# Shaping a nanobody against a FeoA-like domain

The target is a ferrous iron transporter FeoA-like domain-containing protein from an unclassified Zixibacteria organism. Its site is a largely nonpolar strand with neighboring loops. The binder is a nanobody, numbered sequentially along its chain.

Target: MEASSIRTVTELKPGSKGEILFILPNQNGRLERLSGLGVVAGNTITLLQKQPSLVVRVDHTEIALDKDIAGGIFVRKTGP

Starting nanobody: EVQLLESGGGLVQPGGSLRLSCAASGRTFSIKSMGWFRQAPGKGREFVATIVVEYDITYYGDSVKGRFTISRDNSKNTAYLQMNSLRAEDTAVYYCAAGLSPFYVGPGPGYYDYWGQGTQVTVSS

In silico complex, binder last:
């Protein structure tokens, strides 16, 4: 596993996806309810948009995330 | 079942450098993150730095970013905190911490399951 392929969700471009590795929230972030939405290690997360709100897709669910929360989700980039 | 022992604390002048070590023993294969916290007299415990063992991903508290570097030597089960450009405000007892969660790592003390006894760092003229 190469560290150069590891990104946070906020570091992806819209349309890009990655495999979720771990979550490291910043000092202001909260982790409540992310596992219930499918944000768990091994799942694919796709960044759909950053503006006006940051929206991701996990499994078949589109989720709006705070930027601070998304900036703490670490993925291995797997596609465009 | 994990024991953490800090070393390397001491007295240093402002602008100086110091390197802390945290040696882990016991069931070290279960450690998924290692971090450093500090506590100055009369203050709460402040997050300093953490490293995610599997990926060597690091995260720093805002007050030390750019001056401190966390690292580890997997063969020795040892984490290090290189502290440069030290200031009087860095005076504190520094604690090593180890977390067992492979998925949740964080800057709060609740993310860590084991703690060392602490080592004193004093930055003074």
């Amino acid at each position: 596993m190469e560290a150069s392929s590891i990104r946070t969700v906020t570091e992806l471009k819209p349309g890009s996806k990655g495999e979720i590795l771990f979550i490291l929230p910043n000092q202001n972030g909260r982790l409540e309810r992310l596992s219930g939405l499918g944000v768990v290690a091994g799942n694919t997360i796709t960044l759909l948009q950053k503006q006006p709100s940051l929206v991701v897709r996990v499994d078949h669910t589109e989720i709006a995330l705070d930027k601070d929360i998304a900036g703490g989700i670490f993925v291995r980039k797997t596609g465009p | 079942e994990v024991q953490l022992l800090e070393s390397g604390g001491g007295l240093v002048q402002p602008g100086g450098s110091l390197r802390l070590s945290c040696a882990a023993s016991g069931r070290t294969f279960s450690i998924k993150s290692m971090g450093w916290f500090r506590q100055a007299p009369g203050k709460g415990r402040e997050f300093v730095a953490t490293i995610v063992v599997e990926y060597d991903i690091t995260y720093y508290g805002d007050s030390v970013k750019g001056r401190f570097t966390i690292s580890r030597d997997n063969s020795k089960n040892t984490a290090y905190l290189q502290m440069n450009s030290l200031r009087a405000e860095d005076t504190a007892v520094y604690y090593c911490a180890a977390g067992l969660s492979p998925f949740y790592v964080g800057p709060g003390p609740g993310y860590y399951d084991y703690w060392g006894q602490g080592t004193q760092v004093t930055v003074s003229s």

The nanobody's CDR2 and CDR3 loops meet the target around I20 to Q27. All structures and binding changes here come from computation, not measurement. Each design is compared with the template, the best design so far.

## 1. Positions 102 and 105

What happens when CDR3 takes P to G at position 102 and V to F at position 105? The result is a better predicted binder and becomes the template. F105 keeps valine's backbone hydrogen bond to target I23 and contact with L24, and adds target F22. Aromatic packing plausibly helps, though G102, which only grazes F22, may contribute.

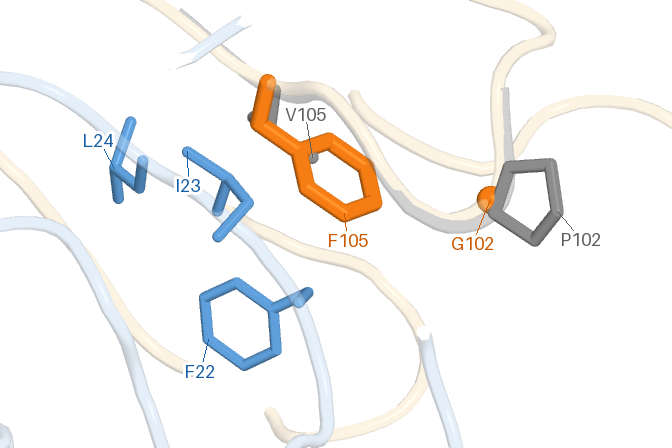
V to F at position 105 and P to G at position 102 beside target F22, I23 and L24, with old side chains gray, new ones orange and target residues blue. Only one of the repeated predictions is pictured each time, with dashes for its possible hydrogen bonds; the text goes by what most predictions agree on, which may be fewer bonds.

## 2. Positions 55 and 105

What about Y to F at position 55 with F to S at position 105? This is a far poorer predicted binder, with no reliable placement. In the template, Y55 covers target I6, L21 and F22. It loses only a hydroxyl, whereas position 105 loses a whole ring, the likelier cost.

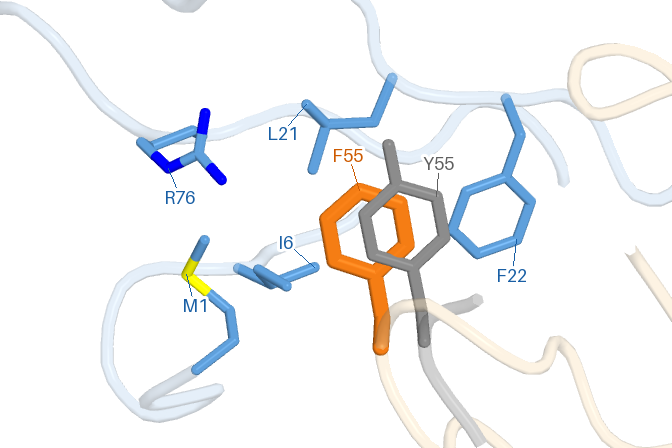
Y to F at position 55 near target I6, L21 and F22.

## 3. Positions 53, 57, 103 and 105

Now consider V to I at position 53, I to V at position 57, F to L at position 103 and F to V at position 105: how do they fare? They give a much poorer predicted binder. Backbone bonds to target I23 survive, but L103 loses target I20, L21 and F22, and V105 loses F22 and L24. V57 retains target F22 and F74, and position 53 makes no steady contact, so suspicion falls on the missing rings.

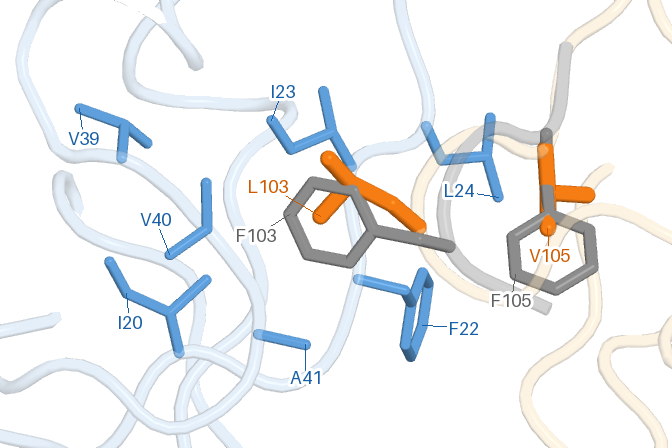
F to L at position 103 and F to V at position 105 beside target F22, I23 and L24.

## 4. Positions 104 and 107

What follows from Y to S at position 104 and P to S at position 107? A far poorer predicted binder emerges, its position uncertain. The template's Y104 rests against target I23, and its P107 against P25 and Q27. Small polar serines probably cover less of that surface.

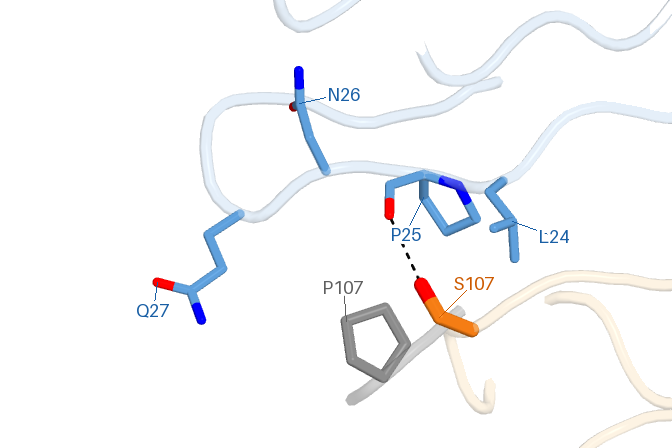
P to S at position 107 near target P25 and Q27.

## 5. Positions 55 and 103

How does Y to W at position 55 combine with F to L at position 103? The pair makes a much poorer predicted binder that the model cannot place securely. Tryptophan may crowd target I6, L21 and F22, while leucine may again underfill the space around F103.

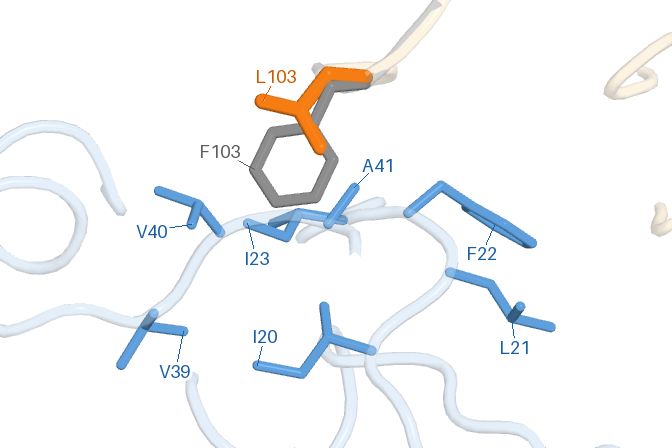
F to L at position 103 among target I20 to I23, V40 and A41.

## 6. Positions 50 and 106

What do T to E at position 50 and G to S at position 106 bring? The design is a far poorer predicted binder, without a dependable arrangement. Both original residues merely brush target L24, and G106 also P25, so contacts explain little. A buried charge or restricted loop backbone could be responsible.

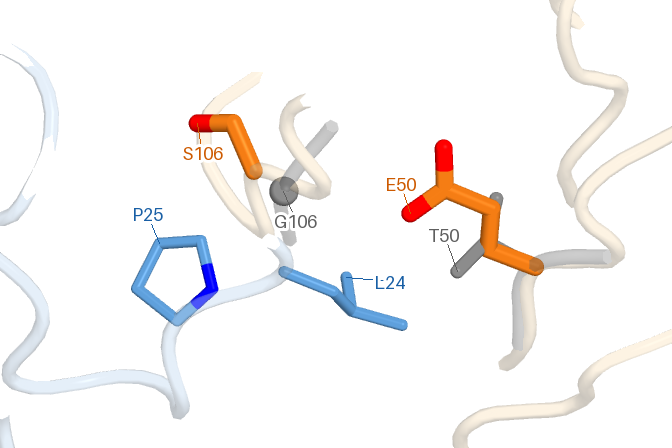
G to S at position 106 and T to E at position 50, laid onto the template's pose near target L24 and P25.

## 7. Positions 55, 59, 105 and 106

Where do Y to Q at position 55, Y to T at position 59, F to A at position 105 and G to M at position 106 lead? They yield a much poorer predicted binder with no settled fit. Three contacting rings disappear, including Y59, which touches target N26 and hydrogen-bonds to Q27's backbone. No single swap can be blamed.

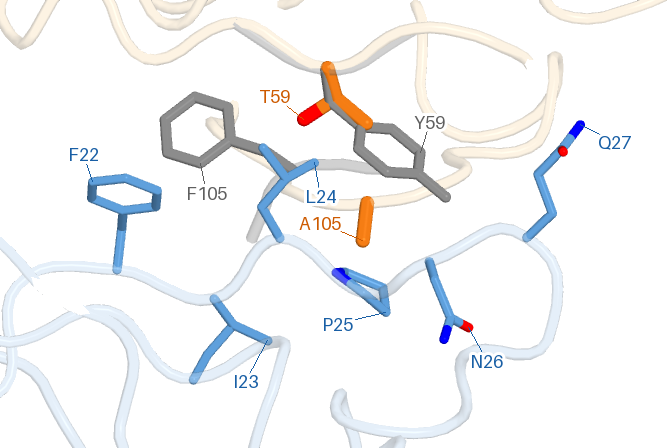
F to A at position 105 and Y to T at position 59, laid onto the template's pose along target F22 to Q27.

## 8. Positions 103 and 107

And F to Y at position 103 with P to I at position 107? This too is a far poorer predicted binder. Y103 loses packing with target I20, L21 and I23, perhaps because its hydroxyl suits that nonpolar patch badly. I107 shifts toward target N28. Binder Y104 gains backbone partners in target S35 and V39, while binder Y59 loses its bond to Q27.

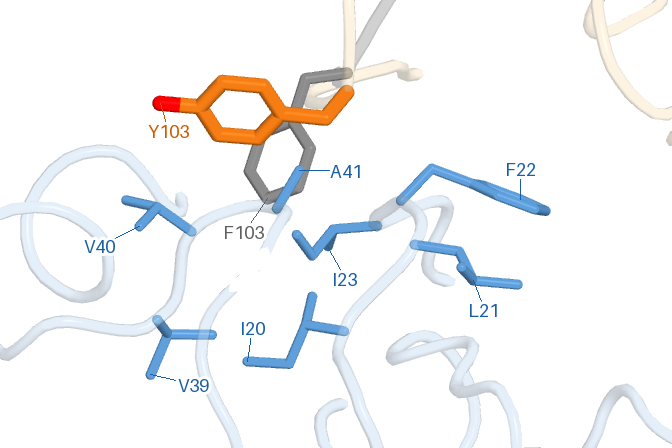
F to Y at position 103 beside target I20 to I23, V40 and A41.

## 9. Positions 56, 57, 103 and 105

What comes of D to G at position 56, I to V at position 57, F to D at position 103 and F to V at position 105? Together they produce a much poorer predicted binder. D103 hydrogen-bonds to target A41's backbone but gives up packing along I20 to I23, and V105 loses target F22. Positions 56 and 57 show no contact changes. New hydrogen bonds, including binder Y104's, apparently cannot repay the lost packing.

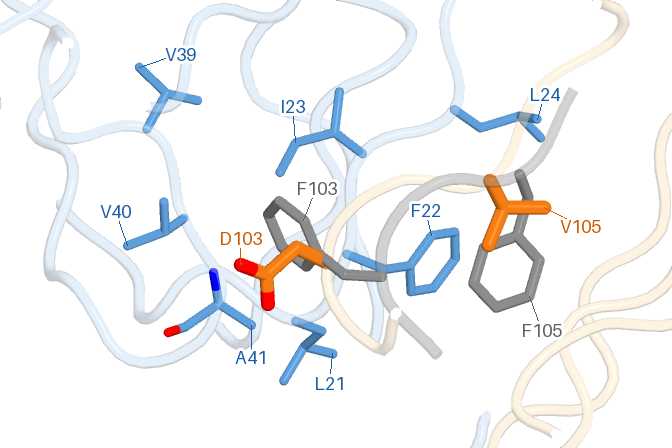
F to D at position 103 and F to V at position 105 near target F22, I23 and A41.

## 10. Positions 55 and 59

How does the nanobody respond to Y to E at position 55 and Y to F at position 59? It becomes a far poorer predicted binder, with no trustworthy pose. Glutamate brings charge to a position facing nonpolar target I6, L21 and F22, and F59 lacks the hydroxyl that presumably bonds to target Q27. Either could matter.

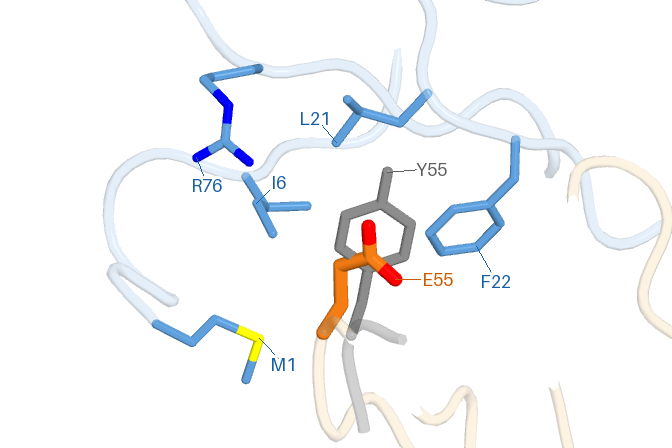
Y to E at position 55 near target I6, L21 and F22.

## 11. Positions 52, 59, 104 and 107

What if we make V to P at position 52, Y to K at position 59, Y to R at position 104 and P to R at position 107? We get a much poorer predicted binder whose placement is unresolved. Proline may distort CDR2 where V52 meets target F22, and three positive charges replace uncharged residues facing target I23 and P25 to Q27.

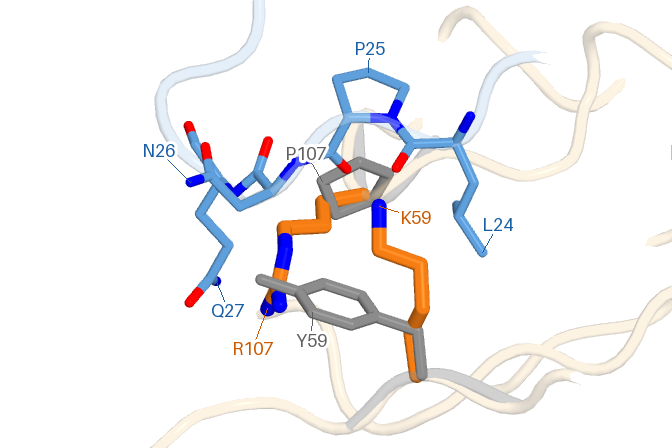
Y to K at position 59 and P to R at position 107, laid onto the template's pose near target L24 to Q27.

## 12. Positions 57, 59, 103 and 105

What is the effect of I to Y at position 57, Y to F at position 59, F to I at position 103 and F to W at position 105? The outcome is a far poorer predicted binder, lacking a convincing fit. Positions 57, 103 and 105 all meet target F22 in the template, so shape may matter there as well as hydrophobicity.

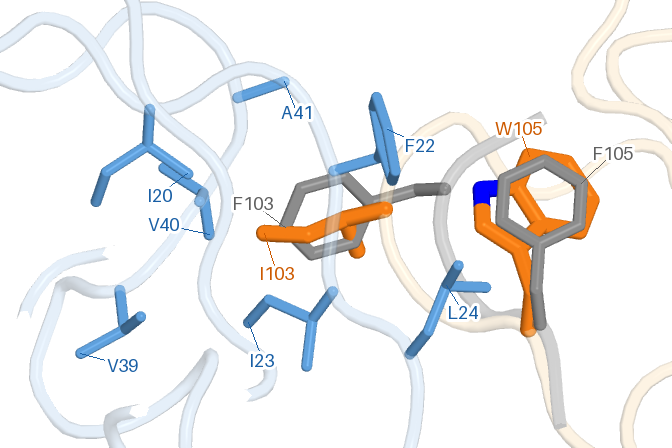
F to I at position 103 and F to W at position 105 around target F22 and I23.

## 13. Positions 53 and 110

What do V to I at position 53 and G to Q at position 110 do? They make a better predicted binder, our new template. Neither position touches the target steadily before or after, so contacts do not explain the gain. An effect on loop shape is possible.

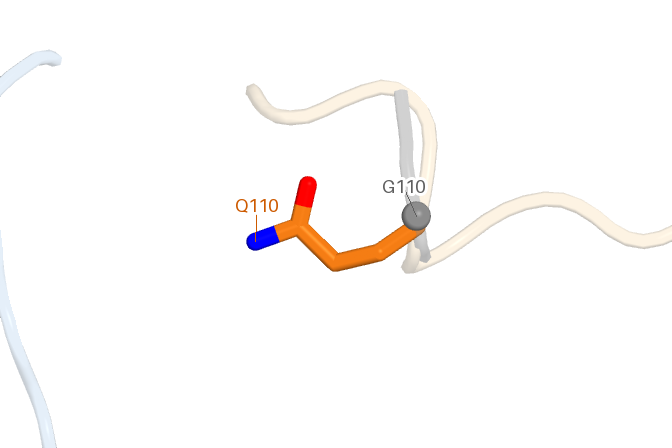
G to Q at position 110, with no target residue close enough to draw.

## 14. Positions 52 and 55

How about V to M at position 52 and Y to I at position 55? A much poorer predicted binder results, with no clear docking position. Both original residues lie against target F22. Longer methionine may crowd it, and branched isoleucine may cover it less well than a flat ring.

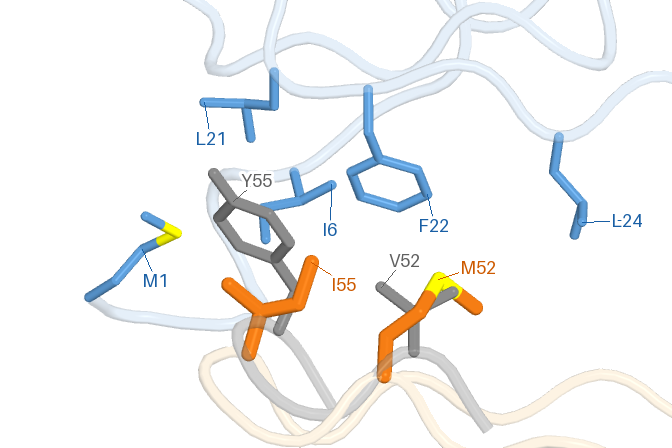
Y to I at position 55 and V to M at position 52 near target I6, L21 and F22.

## 15. Positions 103 and 111

What changes with F to E at position 103 and Y to E at position 111? The nanobody is a far poorer predicted binder. E103 keeps its backbone bond to target I23 but packs only against V40 and A41. Position 111 trades a glancing contact with target P25 for others with L31 and R33. Lost nonpolar packing at 103 seems the likelier cause.

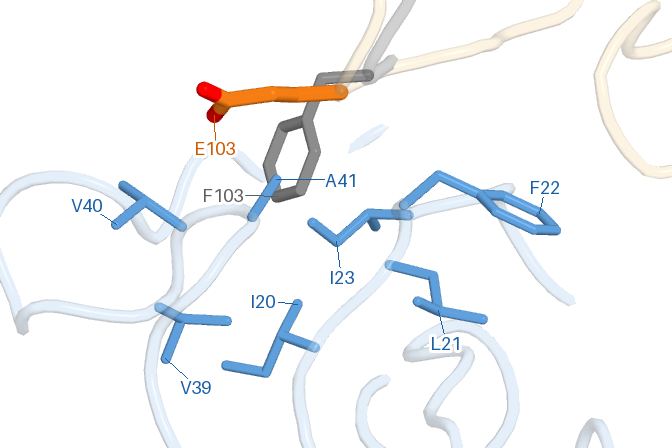
F to E at position 103 among target I20 to I23, V40 and A41.

## 16. Positions 34, 55, 101 and 107

What do we get from M to S at position 34, Y to F at position 55, S to D at position 101 and P to E at position 107? This is a better predicted binder, and all four swaps are kept. F55 still covers target I6, L21 and F22, suggesting the hydroxyl is dispensable. E107 only skims target P25, and positions 34 and 101 make no steady contact. Binder Y59 shifts from target N26 to L24 and P25, while binder Y104 reaches N26. Credit cannot be assigned to one swap.

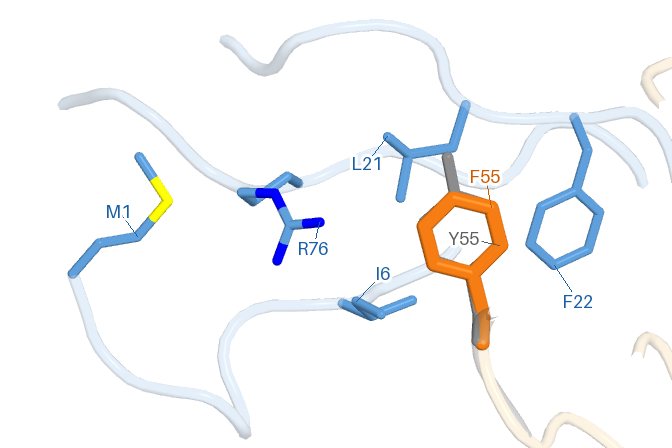
Y to F at position 55 beside target I6, L21 and F22.

## What the target wants

The best design combines the swaps from designs 1, 13 and 16. It is a far better predicted binder than the start, with a confidently modelled interface.

Final nanobody: EVQLLESGGGLVQPGGSLRLSCAASGRTFSIKSSGWFRQAPGKGREFVATIVIEFDITYYGDSVKGRFTISRDNSKNTAYLQMNSLRAEDTAVYYCAAGLDGFYFGEGPQYYDYWGQGTQVTVSS

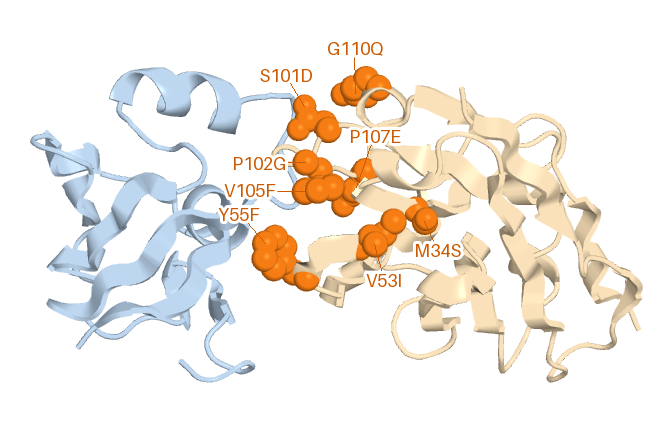
The final complex, with the target pale blue, the binder pale orange and side chains differing from the start as orange spheres.

The predictions favor nonpolar packing around target F22, supplied by binder V52, I57, F103, F105 and a single aromatic ring at 55. Phenylalanine suits 103 especially, reaching target I20 to I23, V40 and A41, while both 103 and 105 hydrogen-bond to I23 through the backbone. Binder tyrosines 59, 104 and 111 line the adjoining stretch from target I23 to N26. Position 107 can accommodate a negative charge.

Since every design combines swaps, individual preferences remain inferences. The predictions discourage replacing F103, shrinking F105, removing the ring at 55, or trading nonpolar coverage for charge and extra hydrogen bonds.